# Side-chain and backbone recognition of a Shewanella DUF2384 protein by a nanobody

A surface that mixes nonpolar side chains with exposed peptide groups poses a double problem: a binder must cover the former while replacing the hydrogen bonds that water makes to the latter. The DUF2384 domain-containing protein from Shewanella presented such a site, built from helices and adjoining loops. All structures and outcomes described here were computed, and none was measured experimentally.

Target sequence: MVDVSKSRELLEKAIGQYFSENEKKYIYPLLLNWSGNADNIISWFENEPIPAFGNKTAKSLCGSGQAEQVIEYLKAIESGGFA

Starting nanobody (VHH), numbered sequentially rather than by an antibody scheme: QVQLVESGGGLVQAGGSLRLSCAASGFTVSGRVAYWYRQAPGKEREWVAAIIGDRDLTRYADSVKGRFTISRDNAKNTVYLQMNSLKPEDTAVYYCNVPVAKGGGTAEHYWGQGTQVTVSA

This is the structural model for those sequences.
């Protein structure tokens, strides 16, 4: 069974540099609800192409100053309950 | 029970316009990502447009920028593609697609059946 606090630590180490503290308060719970396993989230962040952004990964978008776009995308693919 | 149904395709002359609809049932499109893709005969399916999130951020393939507009009507649970200044190279089957997050860090993509658009010279 994966420890949620350990998963949060792994996310922070791998992706934390790309987000503000306020953004993390929103996105970490969302990501961990999407997958309790940080490795799956990190794999998505590093490897999954996003068609709307020219098939760039979330990591690539964050690295070019587009972290806000990644957050909006994450909200939108998770949003069955956002409205 | 989840379903996406495209409509509005047809035969149109170059320079003309069409509006495609993608009606969703079994889930809501409000605040989600919705895509339009197209597939011409003998070609791979290609992304055309996206509408993203509560703020309706829109993005377009370079080949359609300025001519196509994606939108949605949340009350009708429907996504639209307004296509203006159509060219013969826009001829394709057009598909709507909605990715929905699944557990384990993956997304399931829902697809419609497609609607044919034919643009004559």

Each variant was made from, and compared with, the best design so far, called the incumbent. Edits were paired, so individual explanations are inferences. Residues belong to the nanobody unless marked as the target's.

## CDR1 and CDR3 at the nonpolar surface

Variant 1 changed Tyr35 to Ala and Gly105 to Asp. Tyr35 had rested against target Pro51 and Ala52, while Gly105 grazed target Trp34, Ser35 and Trp44. The pair was predicted to be deleterious. No reliable pose emerged; losing aromatic cover or placing charge near tryptophans could have been responsible.

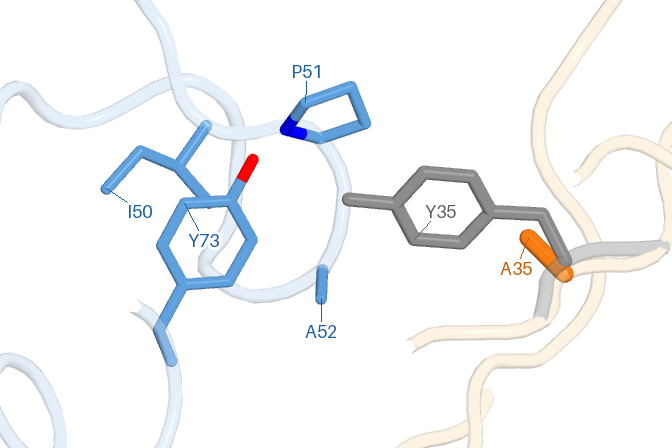
Tyr35 to Ala, overlaid on the earlier pose near target Pro51 and Ala52, with the old side chain gray, the new one orange and target residues blue. The close-ups each come from a single predicted structure, whose polar contacts are dashed; the discussion ignores those that don't recur across predictions.

Variant 2 changed Val33 to Met and Ala101 to Lys. Val33 had contacted target Tyr73, Ala76 and Ile77; Ala101 lay against target Trp34, Ile77 and Glu78, bonding backbone to backbone with Ile77. This was predicted to be strongly deleterious. The binding mode became uncertain, perhaps because longer side chains crowded close-fitting positions.

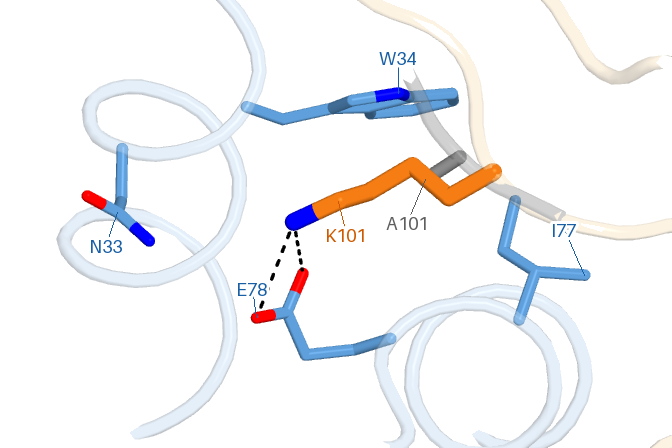
Ala101 to Lys beside target Trp34, Ile77 and Glu78.

## CDR contacts around target Phe53 and Phe82

Variant 3 changed Arg59 to Lys and Gly103 to Arg. Arg59 had touched target Phe53 and hydrogen-bonded to the target Ala52 backbone; Gly103 only brushed target Trp34. The edits were predicted to be beneficial, and both were retained. Lys59 kept the Phe53 contact and bonded to target Gln69. Arg103 bonded to the side chain and backbone of target Asn33 and lay against target Phe82, plausibly helping through its polar tip and long aliphatic stem.

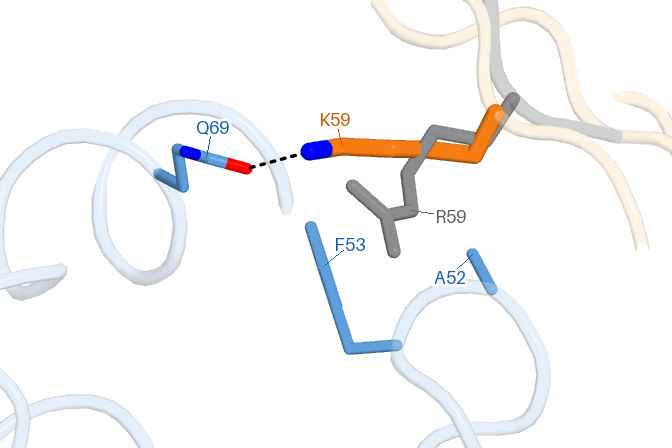
Arg59 to Lys with target Ala52, Phe53 and Gln69.

Variant 4 changed Lys102 to Arg and Ala107 to Leu. The Lys102 backbone had bonded to target Trp34, whereas Ala107 had no stable partner. Predicted to be beneficial, this variant became the incumbent. Arg102 preserved the bond, and Leu107 reached target Trp34 and Ile77, suggesting a gain from burying nonpolar surface.

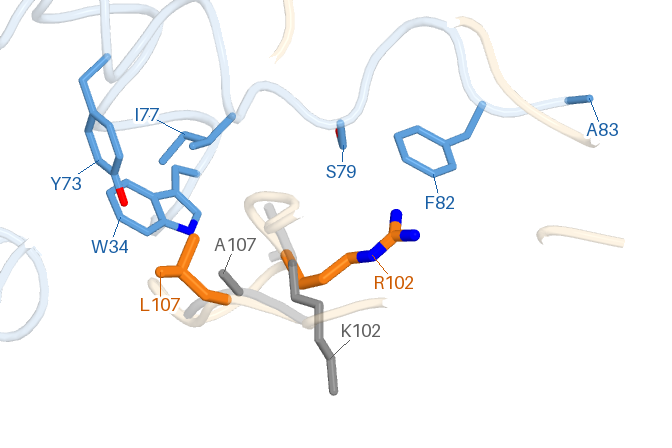
Lys102 to Arg and Ala107 to Leu near target Trp34, Ile77 and Phe82.

Variant 5 changed Phe27 to Gln and Ile52 to Val, replacing residues that had contacted target Phe82 and Phe53, respectively. The combination was predicted to be beneficial and was carried forward. Both new residues made only faint contacts, which did not explain the gain. However, the Ser30 backbone and Arg32 gained hydrogen bonds to target Ser79, so CDR1 may have settled more favorably.

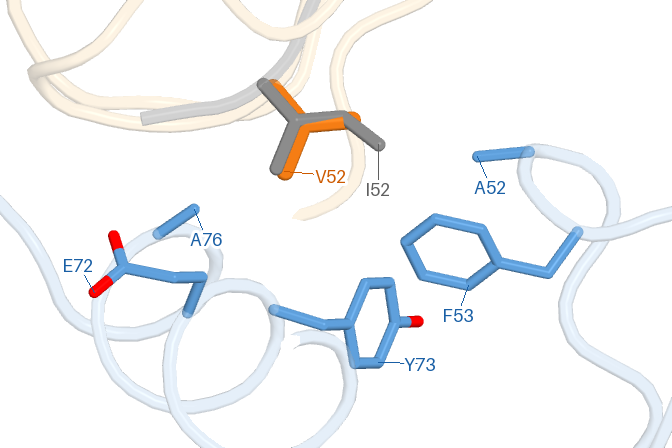
Ile52 to Val among target Ala52, Phe53, Tyr73 and Ala76.

## CDR3 and the flanking contacts

Variant 6 changed Ala101 to Phe and Arg103 to Val. Ala101 had nestled among target Trp34, Ile77, Glu78 and Phe82, and Arg103 bridged target Asn33 and Phe82. The outcome was predicted to be strongly deleterious. Phe101 reached target Trp44 but lost Glu78 and Phe82, while Val103 lacked the Asn33 bonds. The bulky ring may have displaced the loop.

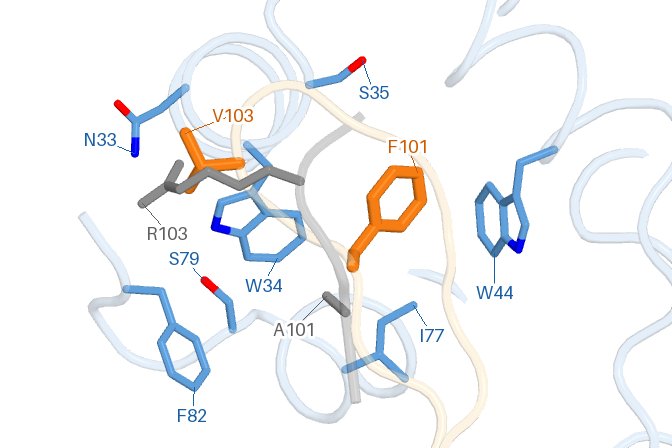
Ala101 to Phe and Arg103 to Val near target Asn33, Trp34, Trp44 and Ile77.

Variant 7 changed Pro99 to Gln and Arg103 to Thr. Pro99 had skimmed target Ile77; Arg103 held target Asn33 and Phe82. These edits, too, were predicted to be strongly deleterious. Gln99 bonded to target Tyr73, and Thr103 kept Phe82 and added a backbone bond to target Ala83. Losing the Asn33 bonds or proline's rigidity may have outweighed these gains.

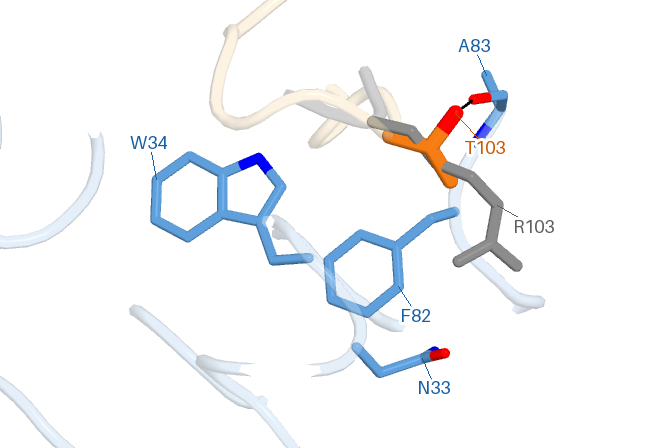
Arg103 to Thr with target Asn33, Phe82 and Ala83.

Variant 8 changed Lys59 to Arg and Tyr110 to Arg, at positions touching target Phe53 and Ala83, respectively. It was predicted to be deleterious. Arg59 exchanged Phe53 for target Ala52 and Gln69, and Arg110 found no lasting partner. Reduced nonpolar contact was a possible cause.

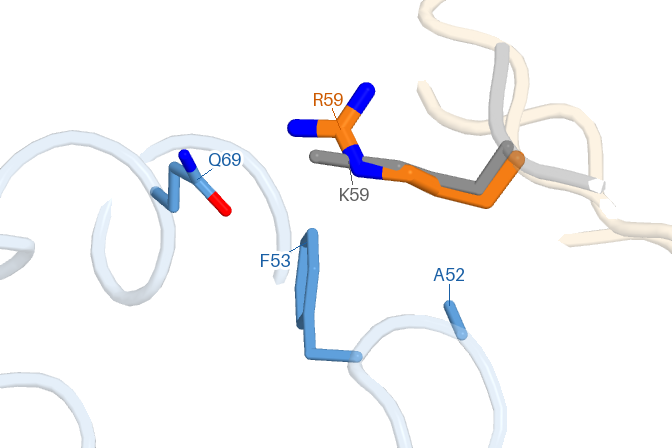
Lys59 to Arg beside target Ala52, Phe53 and Gln69.

Variant 9 changed Ala101 to Ser and Thr106 to Leu. Ala101 had occupied its niche beside target Trp34, Ile77, Glu78 and Phe82; the Thr106 backbone bonded to Trp34. The pair was predicted to be deleterious. Leu106 kept that bond. Ser101 added bonds to the backbone of target Ile77 and Ser79 but lost Glu78 and Phe82, suggesting that a hydroxyl was a poor trade here.

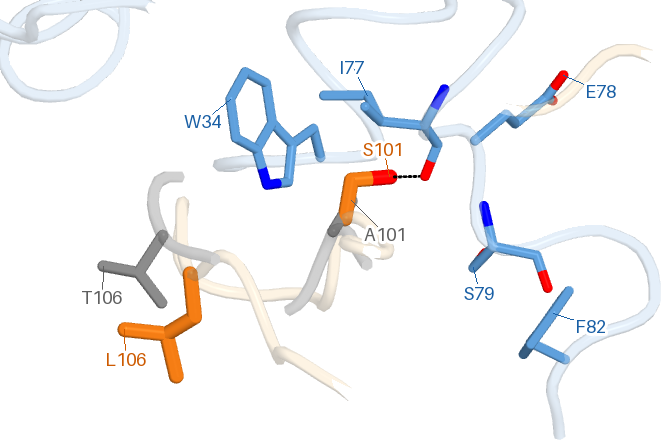
Ala101 to Ser and Thr106 to Leu near target Trp34, Ile77 and Ser79.

## The target's C-terminal tail

Variant 10 changed Gln27 to Trp and Glu108 to Met. Gln27 had lightly touched target Gly80, Gly81 and Phe82, and Glu108 contacted target Ala83. This combination was predicted to be strongly deleterious. Neither replacement engaged the target, and Ser30 and Arg32 lost bonds, possibly because the large indole disturbed CDR1.

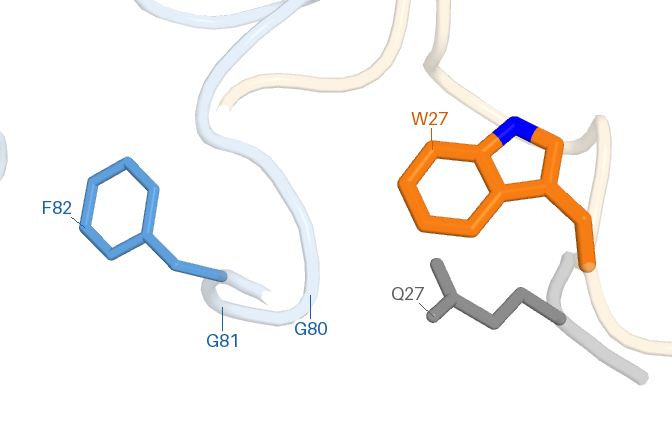
Gln27 to Trp with target Gly80, Gly81 and Phe82.

Variant 11 changed Arg32 to Tyr and Ala101 to Ser. Arg32 had bonded to the backbone of target Ile77, Ser79 and Gly81; Ala101 sat against target Trp34, Ile77, Glu78 and Phe82. The result was predicted to be strongly deleterious. Tyr32 merely grazed target Ala76, and Ser101 again lost Glu78 and Phe82. Since Ser101 had accompanied a milder decline earlier, losing arginine's hydrogen-bond donors probably contributed.

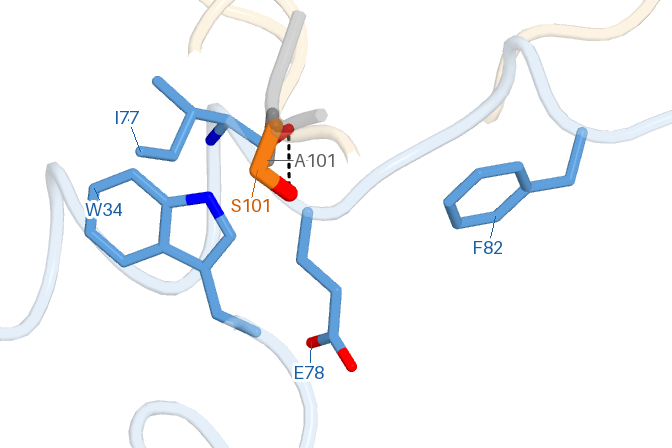
Ala101 to Ser among target Trp34, Ile77, Glu78 and Phe82.

## CDR2 and the surface around target Trp34

Variant 12 changed Leu57 to Phe and Leu107 to Arg. The leucines had covered target Phe53 and Ile77, respectively. Replacing them was predicted to be strongly deleterious. Arg107 contacted target Trp34 and Ile77, formed a salt bridge with target Glu48 and bonded to target Tyr73, but Phe57 left Phe53. That loss, or the cost of partly burying a charge, may have dominated.

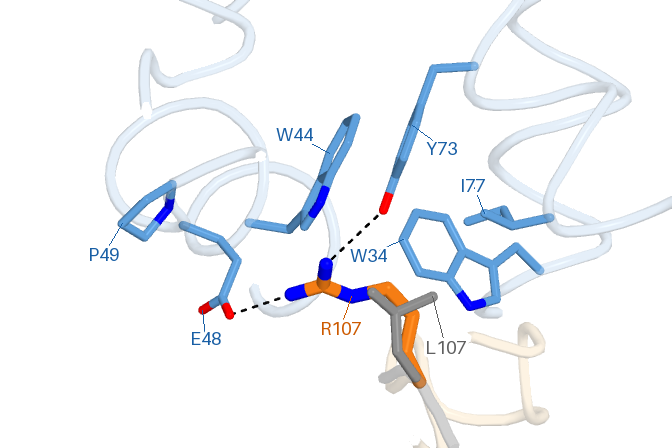
Leu107 to Arg near target Trp34, Glu48, Tyr73 and Ile77.

Variant 13 changed Arg103 to His and Glu108 to Ile. Arg103 had spanned target Asn33 and Phe82, and Glu108 touched target Ala83. The edits were predicted to be deleterious. His103 kept only the bond to the Asn33 backbone, and Ile108 made no steady contact. Histidine seemed a partial substitute for the longer arginine.

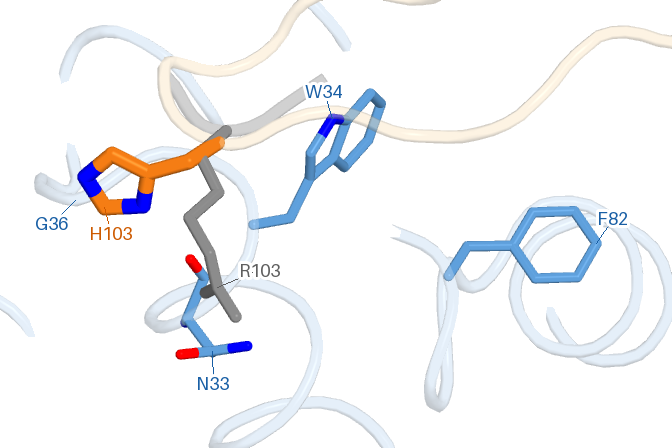
Arg103 to His beside target Asn33, Trp34 and Phe82.

Variant 14 changed Arg55 to Leu and Thr106 to Ile. Arg55 had formed a salt bridge with target Glu68, and the Thr106 backbone bonded to target Trp34. This variant was also predicted to be deleterious. Ile106 preserved its bond, while Leu55 lost touch with the target, making the missing charge pair a plausible cause.

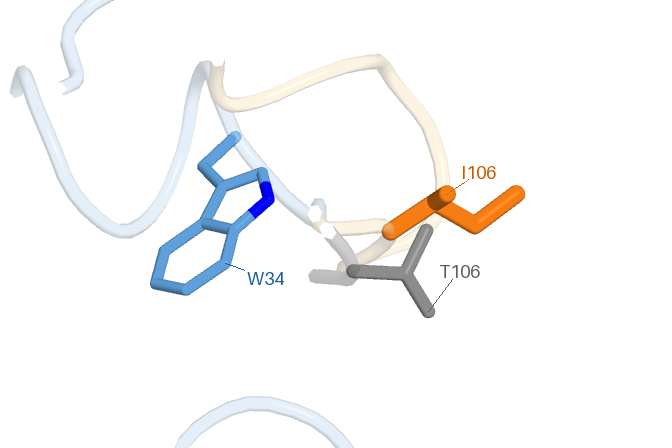
Thr106 to Ile with target Trp34.

Variant 15 changed Val100 to Leu and Gly105 to Phe. Val100 had lain against target Phe82 and Ala83; Gly105 shared a backbone bond with target Trp34. Together they were predicted to be strongly deleterious. Phe105 kept the bond and contacted target Trp34, Ser35, Asn40, Ile41 and Trp44, yet Leu100 left the tail and Arg32 lost bonds. The added bulk may have shifted both loops.

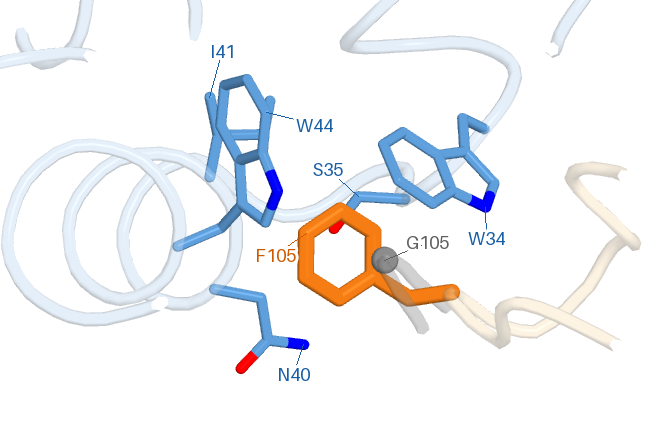
Gly105 to Phe among target Trp34, Ser35, Asn40, Ile41 and Trp44.

Variant 16 changed Tyr35 to Phe and Pro99 to Ala. Tyr35 had covered target Pro51 and Ala52 and bonded to the Ala52 backbone; Pro99 grazed target Ile77. The pair was predicted to be strongly deleterious. Phe35 lost the bond and the Pro51 contact, while Ala99 still grazed Ile77. The missing hydroxyl or a looser CDR3 could have accounted for this.

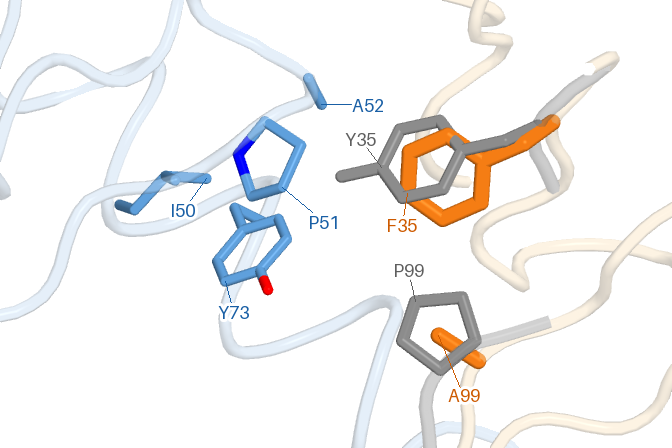
Tyr35 to Phe and Pro99 to Ala near target Pro51, Ala52 and Tyr73.

## The assembled interface

Variant 5 remained the overall best and was predicted to be far better than the start, with a confidently modelled interface. It carried Phe27 to Gln, Ile52 to Val, Arg59 to Lys, Lys102 to Arg, Gly103 to Arg and Ala107 to Leu.

Final sequence: QVQLVESGGGLVQAGGSLRLSCAASGQTVSGRVAYWYRQAPGKEREWVAAIVGDRDLTKYADSVKGRFTISRDNAKNTVYLQMNSLKPEDTAVYYCNVPVARRGGTLEHYWGQGTQVTVSA

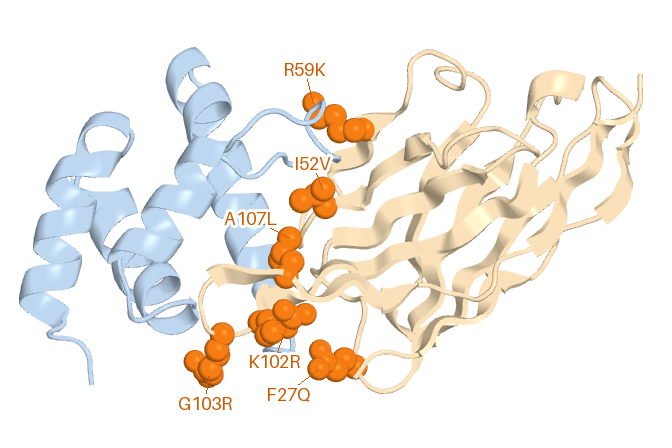
The final complex, with the target pale blue, the nanobody pale orange and side chains differing from the start as orange spheres.

The predictions favored long hydrogen-bond donors at Arg32, facing the target backbone from Ile77 to Gly81, and Arg103, facing target Asn33. Tyr35 supplied a ring and a hydroxyl at target Pro51 and Ala52, and Arg55 complemented target Glu68. Modest aliphatic surfaces suited the nonpolar patches: Val33 at target Tyr73 and Ala76, Leu57 and the Lys59 stem at target Phe53, Val100 at target Phe82, and Leu107 at target Ile77.

In CDR3, the predictions favored keeping Pro99, a small nonpolar Ala101 and Gly105, allowing the backbone to bond with target Trp34 and Ile77. With the caveat that no edit was tested alone, they argued against bulk or charge at positions 101 and 105, shortening Arg103, and gaining local contacts at the expense of CDR1's hydrogen bonds to the target's tail.